A minibinder for a Pseudomonas MltR family regulator

How does a small helical protein hold on to a surface where greasy side chains lie among charged ones? It must cover leucine, isoleucine and valine without stranding the neighbouring acids and bases away from water. That is the problem posed by our target, an MltR family transcriptional regulator from Pseudomonas, possibly just one domain of it. Every structure and binding effect here is inferred by computation, not observed.

The target: MRNYCRGCGLRSETKTLINESDRGCVIIAAVILEKRLVDDISAIFAKNELSNRYMSHIFDGNGALGNFSSKILVAKGMGLISGEVMHDLMVIRKMRNEFAHSLTDVSFSDPKVKSRIDSMFFARRAKESMKDNPAFNLSDDPNGPPVYSYKSIFCIAVKDLDIYLLEARVLRSGLKIRAEI

The starting 68-residue binder: MSDEELVEEIVEVLRSYSNLSEEDLEYFREKLRYFASKGDAEGIVKVLRALATGRPETIIEFLKELSQ

The predicted pose of the binder on its target:
């Protein structure tokens, strides 16, 4: 029996993402989104009657969909994600690889990291939504421009990506299909 | 994956990404169970979209309006 109490870790992992080290934040974000992609792909495979055993072999680390990039590409090829979502997931994958392999300080204050986040479609949407809540503004200067944490921008973008992927599963492989039958 | 498993997964997403109280989470669990029992994927998606786009202080109001 799968341990669905370990699924409580989804809440812990996502709720504490902002509180992780910068390295931990990026690595855990990639884990969250990769798991969501597996859910989306496997729901389609299950509908087409691929057995749980073969699904386990495909997603195993040595299987055809054993890594994050292969899951992203196949999800795009299956029409499960848009080009914008694919782009942002690939940026997160690149950041995860950089944060995992660096032996020294990795941080959201690094201009190269900030540039990668700025290129994300969901990060741009997150910044627009943050303008509506003064609590996100770190600046004490009432006359200056707002200053936003890039870690907060990233975590909101990851939240919105996670919700997008769950929404896609509900619409394409879950309840909508059952309702139509 | 069963409807109950999906409902609990969505409740955990609500808990993770909002400041909803446990009382509010229970309210939405019951509403999500209702949508699932009717096969109403659009109702479930509206809940998820409100969480993605709503302001924190209005999330409860938007979610309650969408469940009507």
């Amino acid at each position: 029996m799968r341990n669905y109490c370990r699924g409580c870790g989804l809440r812990s992992e996502t709720k504490t993402l902002i509180n992780e080290s910068d390295r931990g934040c990026v690595i855990i974000a990639a884990v969250i989104l990769e798991k969501r992609l597996v859910d989306d792909i496997s729901a389609i495979f299950a509908k087409n009657e691929l057995s749980n055993r073969y699904m386990s072999h495909i997603f195993d680390g040595n299987g055809a969909l054993g890594n994050f990039s292969s899951k992203i590409l196949v999800a795009k090829g299956m029409g499960l994600i848009s080009g914008e979502v694919m782009h942002d997931l690939m940026v997160i994958r690149k950041m995860r690889n950089e944060f995992a392999h660096s032996l020294t300080d990795v941080s959201f204050s690094d201009p190269k990291v900030k540039s990668r986040i700025d290129s994300m479609f969901f990060a741009r949407r997150a910044k627009e939504s943050m303008k509506d809540n003064p609590a996100f503004n770190l600046s004490d200067d009432p006359n200056g421009p707002p200053v936003y944490s890039y870690k907060s921008i990233f975590c909101i973008a990851v939240k919105d990506l996670d919700i997008y992927l769950l929404e896609a599963r509900v619409l394409r492989s879950g309840l909508k299909i059952r309702a139509e039958i | 994956m069963s409807d109950e498993e999906l409902v609990e997964e969505i409740v955990e997403v609500l808990r993770s990404y909002s400041n909803l109280s446990e009382e509010d989470l229970e309210y939405f669990r019951e509403k999500l169970r209702y949508f699932a029992s009717k096969g109403d994927a659009e109702g479930i998606v509206k809940v998820l979209r409100a969480l993605a786009t709503g302001r924190p202080e209005t999330i409860i109001e938007f979610l309650k309006e969408l469940s009507q």

The binder engages through its first and third helices. All mutations are in the binder, and each variant is made from the current lead, initially this starting design.

Binder Met1 grazes target Arg169, Arg15 lies against target Arg11, and Arg49 forms a salt bridge with target Glu167. Does M1Y+R15K+R49K compromise binding? Yes, the prediction is that it does. No reliable placement emerges, so contacts cannot explain why, though both lysines preserve the charge.

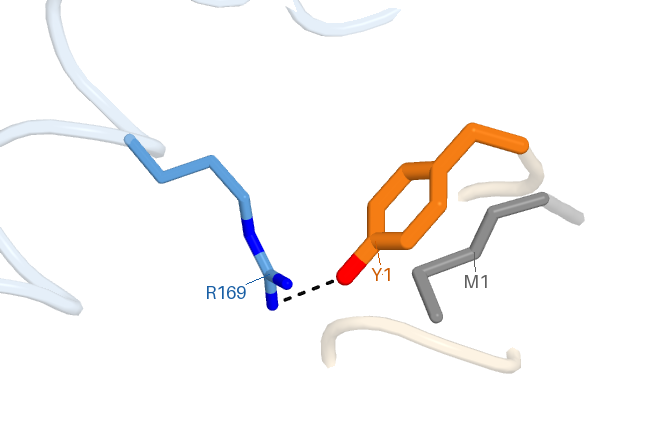
M1Y beside target Arg169, with old side chains gray, new ones orange and target residues blue. Only one of the repeated predictions is pictured each time, with dashes for its possible hydrogen bonds; only those that persist from model to model count as bonds in the text.

Binder Ser16 brushes target Arg11, Thr14 and Lys15, while Arg55 has no lasting partner. Does S16H+R55K bind less well than the current lead? Yes, less well in the model. Lys55 pairs with target Asp132, but His16 touches only lightly, the binder moves, and its Tyr17 leaves target Ile163. The new salt bridge may not repay that lost packing.

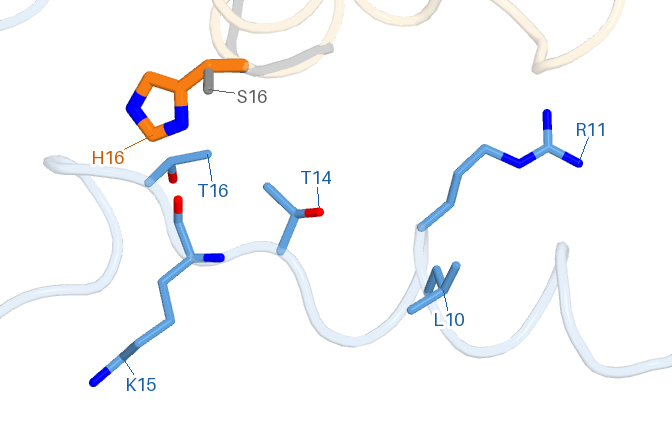
S16H with target Arg11, Thr14, Lys15 and Thr16.

Binder Leu6 rests on target Val170, Glu12 pairs with target Arg11, and Ala41 meets target Leu175. What does L6M+E12L+A41M do to affinity? Predicted affinity decreases. Met6 keeps its partner, but Met41 makes only glancing contact and Leu12 cannot form a salt bridge. The displaced binder also loses the bridge from its Glu9 to target Arg169, so lost charge pairing is a plausible cost.

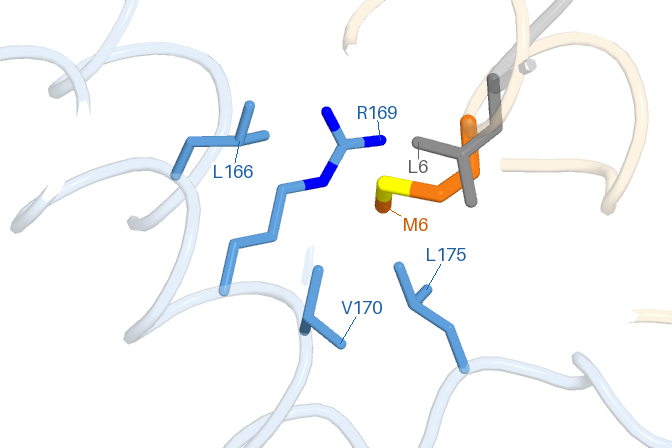
L6M with target Leu166, Arg169, Val170 and Leu175.

Binder Tyr17 lies against target Thr14, Lys159, Asp162 and Ile163, hydrogen bonding to the aspartate. Binder Leu51 also covers that isoleucine, and its backbone bonds to target Lys159. Is Y17Q+L51A stronger or weaker? Much weaker, by prediction, with no dependable docking. Probably too much nonpolar surface disappears around target Ile163.

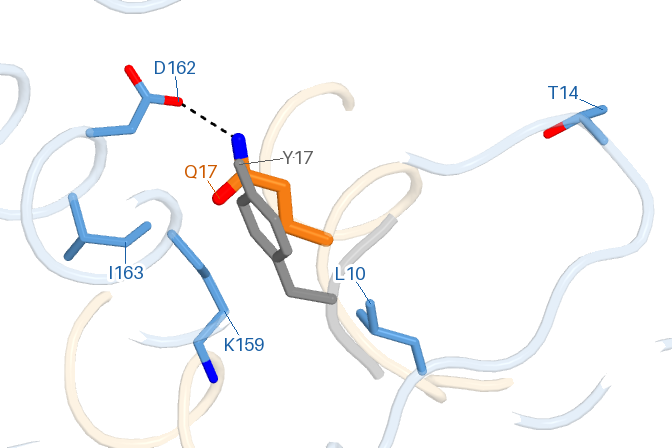
Y17Q with target Thr14, Lys159, Asp162 and Ile163.

Binder Glu9 bridges target Arg36 and Arg169, though close to target Asp39; Ser16 and Ser18 skim target Lys15. In short, what should we expect of E9A+S16M+S18T? It is expected to diminish binding. The binder resettles, gaining backbone hydrogen bonds to target Lys15 and Lys176, but Ala9 forms no salt bridges and Tyr17 leaves target Ile163. Those losses likely outweigh the gains.

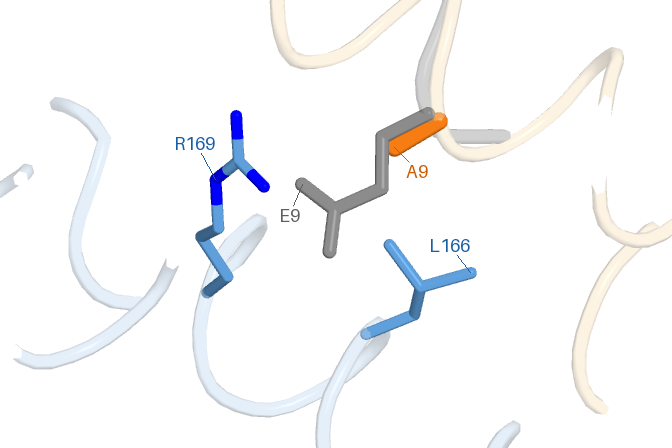
E9A with target Leu166 and Arg169, the old binder overlaid on the new pose.

Binder Ile10 just reaches target Leu166, and Val45 sits against target Glu167, Val170 and Leu171. Would I10V+V45A be a step backward? No, a predicted step forward, and it becomes the current lead. Val10 still touches lightly, Ala45 retains target Leu171, and binder Leu48 now reaches target Ile163. Smaller side chains may let the helices seat better.

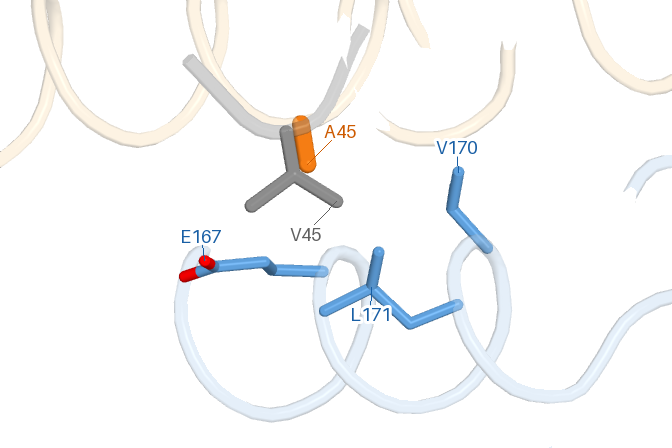
V45A with target Glu167, Val170 and Leu171.

Binder Ser16 now grazes target Ser12, while Asn19 and Asp24 have no regular partners. Does S16M+N19D+D24E compromise binding? No, it is a computed improvement, and we carry it forward. Met16 stretches toward target Ile32, Asp19 lies against target Arg11, and Glu24 stays uninvolved. Longer reach and an acid near arginine could both help. Notice that S16M fared worse in different company.

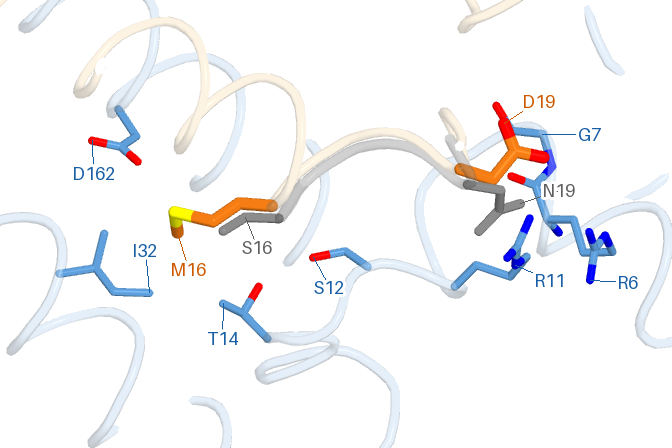
S16M+N19D with target Arg11, Ser12, Ile32 and Asp162.

Binder Val13 touches target Leu166, Met16 brushes target Ile32, and Leu48 spans target Ile163, Leu166 and Glu167. Does V13I+M16T+L48I bind less well? Yes, far less well in the model. The binder shifts: Ile13 gains contacts and Thr16 bonds backbone to backbone with target Leu17, but Ile48 merely skims target Ile163. Branching beside the backbone may spoil the fit that leucine achieves.

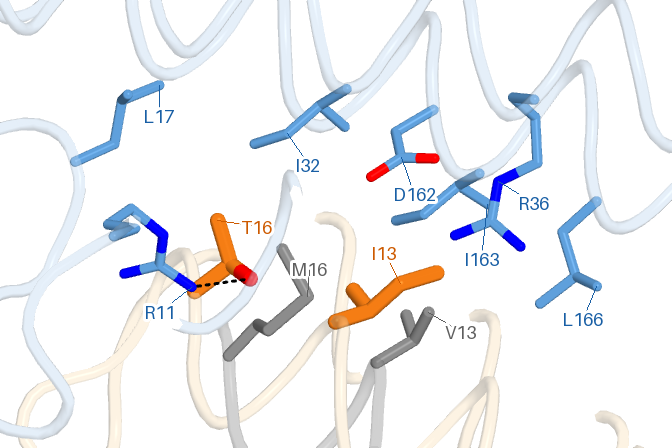
M16T+V13I with target Leu17, Asp162, Ile163 and Leu166.

Binder Asp3 pairs with target Arg178, while Thr58 and Ile59 lie off the interface. How does D3A+T58V+I59L affect affinity? Predicted affinity increases, making this the current lead. None of the new residues keeps contact with the target, so the interface offers no explanation. Alanine and leucine may favor the binder's own helices.

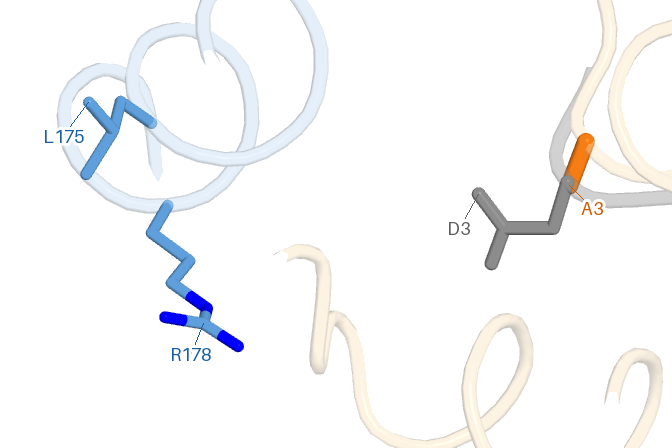
D3A with target Leu175 and Arg178.

Binder Asp19 now rests against target Ser12, Glu42 grazes target Leu171, and Ile44 covers target Val170. Is D19N+E42R+I44V stronger or weaker? Weaker, the model says. Asn19 meets target Arg11 and the others keep their partners, but backbone bonds to target Lys15 vanish and binder Arg49 loses its packing with target Glu167. Those indirect losses may be the cost.

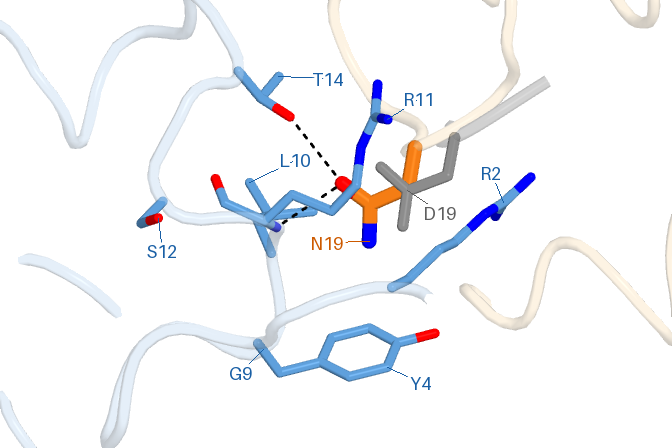
D19N with target Arg11, Ser12 and Thr14.

Binder Arg15 bonds through its backbone to target Lys15, Ala41 touches target Val170, and Glu42 skims target Leu171. Briefly, what should R15A+A41M+E42L do? It is expected to have essentially no effect, so the current lead stays. Ala15 keeps the bond, which needs no long side chain. Leu42 remains marginal, and Met41 adds target Gly174 and Ile177 without evident net benefit.

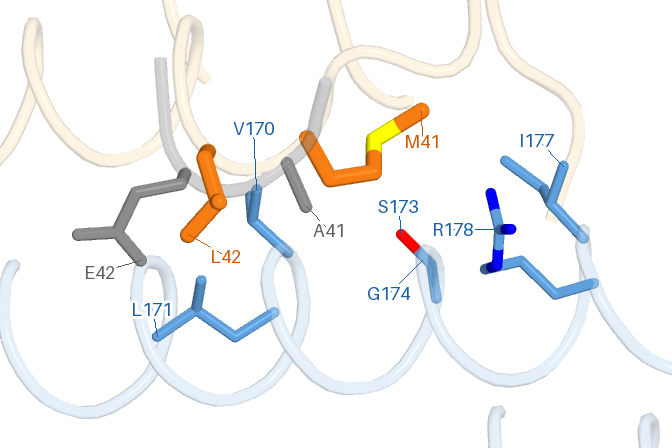
A41M+E42L with target Val170, Leu171, Gly174 and Ile177.

Binder Met1 brushes target Arg169, Leu6 sits on target Val170, and Glu42 borders target Leu171. Would M1E+L6F+E42R be a step backward? Yes, modelled binding worsens. Glu1 pairs with target Arg169 and Phe6 spreads to target Ser173 and Leu175, but the binder moves, losing backbone bonds to target Lys15 and Thr16. Extra bulk at one end may unseat the other, though Arg42 has now appeared in both this setback and an earlier one.

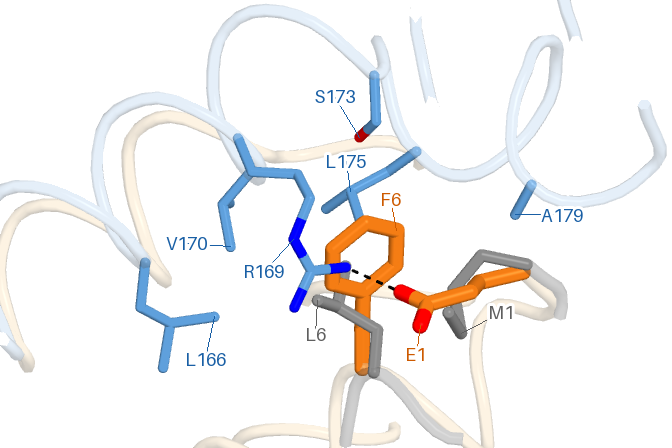
L6F+M1E with target Arg169, Val170, Ser173 and Leu175.

Binder Asp40 has no persistent partner, and Arg55 just reaches target Asp132. Does D40Y+R55N compromise binding? Yes, severely, by prediction. Tyr40 grazes target Lys176 and Ile177, Asn55 lets go, and the repositioned binder loses its hold on target Ser12 and Lys15. These loop residues may support the binder's shape, though contacts alone cannot tell us.

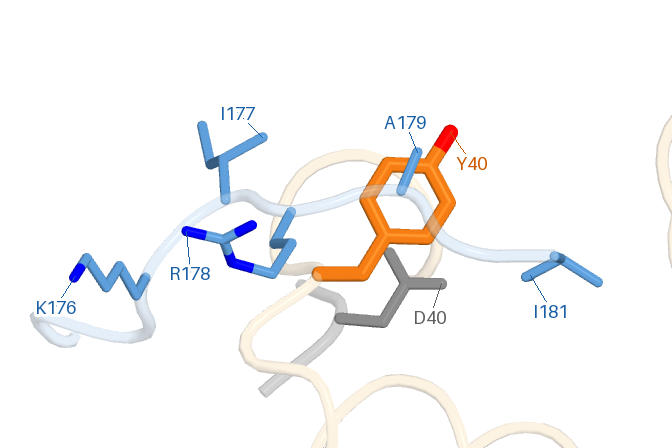
D40Y with target Lys176 and Ile177.

Binder Arg49 lies along target Glu167 in a salt bridge, and Leu51 covers target Ile163. Does R49T+L51A bind less well? Yes, computed binding is far poorer. Thr49 offers the glutamate only a hydrogen bond, Ala51 scarcely reaches the isoleucine, and the binder slides off its bonds to target Lys15 and Thr16. Both L51A variants fare badly, implicating the leucine without isolating it.

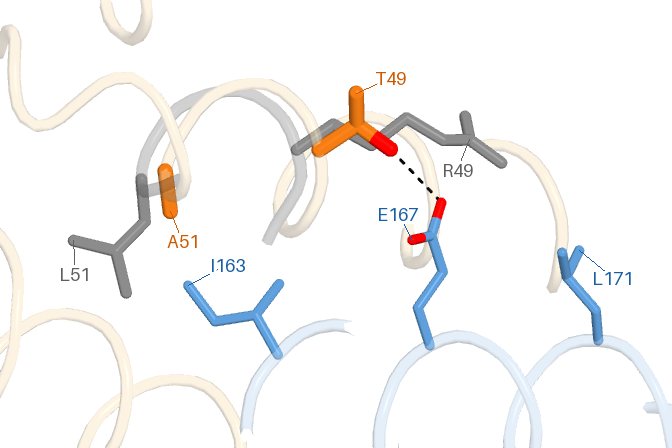
R49T+L51A with target Ile163, Glu167 and Leu171.

Binder Arg15 and Met16 make backbone bonds to target Lys15 and Thr16, and Gly54 skims target Glu13 and Lys159. What happens to affinity with R15Q+M16S+G54Y? Predicted affinity drops sharply. Tyr54 finds target Phe136, but the binder moves and both bonds give way to faint contacts. Since alanine was tolerated at binder position 15, losing methionine's reach or glycine's flexibility seems the likelier cause.

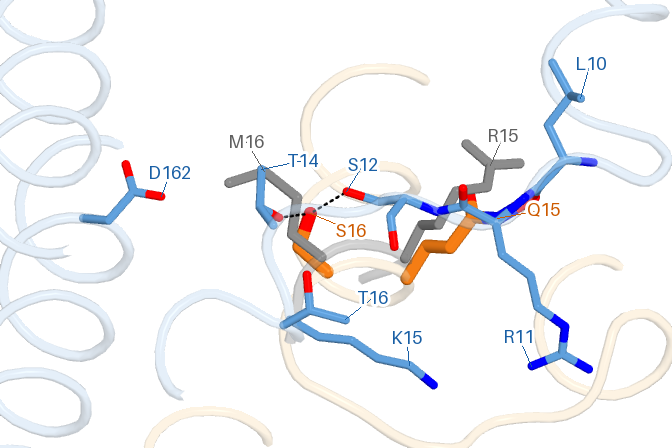
M16S+R15Q with target Arg11, Ser12, Thr14 and Lys15.

Binder Val13 rests on target Leu166, while Lys38 and Ile60 make no sustained contact. Is V13A+K38Q+I60H stronger or weaker? Stronger in the model, so it becomes the current lead. Ala13 touches the leucine only lightly, Gln38 brushes target Lys176 and Ile177, and His60 stays clear. Less bulk may again ease seating, but the contacts do not settle it.

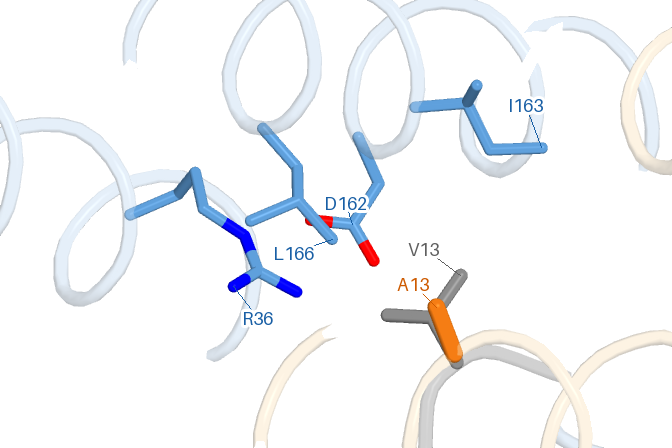
V13A with target Asp162, Ile163 and Leu166.

That variant is the best overall, with a confidently modelled interface and predicted binding far better than the start. It carries D3A+I10V+V13A+S16M+N19D+D24E+K38Q+V45A+T58V+I59L+I60H.

Its sequence: MSAEELVEEVVEALRMYSDLSEEELEYFREKLRYFASQGDAEGIAKVLRALATGRPEVLHEFLKELSQ

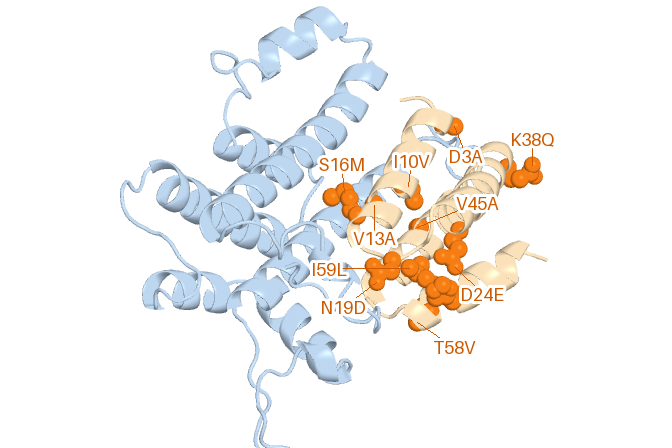
The final complex, target pale blue and binder pale orange, with side chains that differ from the start as orange spheres.

What, then, does this target want? Although no mutation was tested alone, the predictions favor nonpolar cover for target Ile163, Leu166 and Val170, supplied by binder Leu6, Ile44, Leu48, Leu51 and Tyr17, whose hydroxyl also suits target Asp162. They favor small side chains at binder positions 10, 13 and 45. Around that patch, they favor an acid at binder position 9 for target Arg36 and Arg169, and arginine at 49 for target Glu167. Binder Met16 and Asp19 accompany a useful set of backbone bonds to target Lys15 and Thr16.

The predictions argue against shrinking binder Tyr17 or Leu51, putting isoleucine at 48 or arginine at 42, and adding aromatic bulk at the margins, where new contacts repeatedly come with the loss of established ones.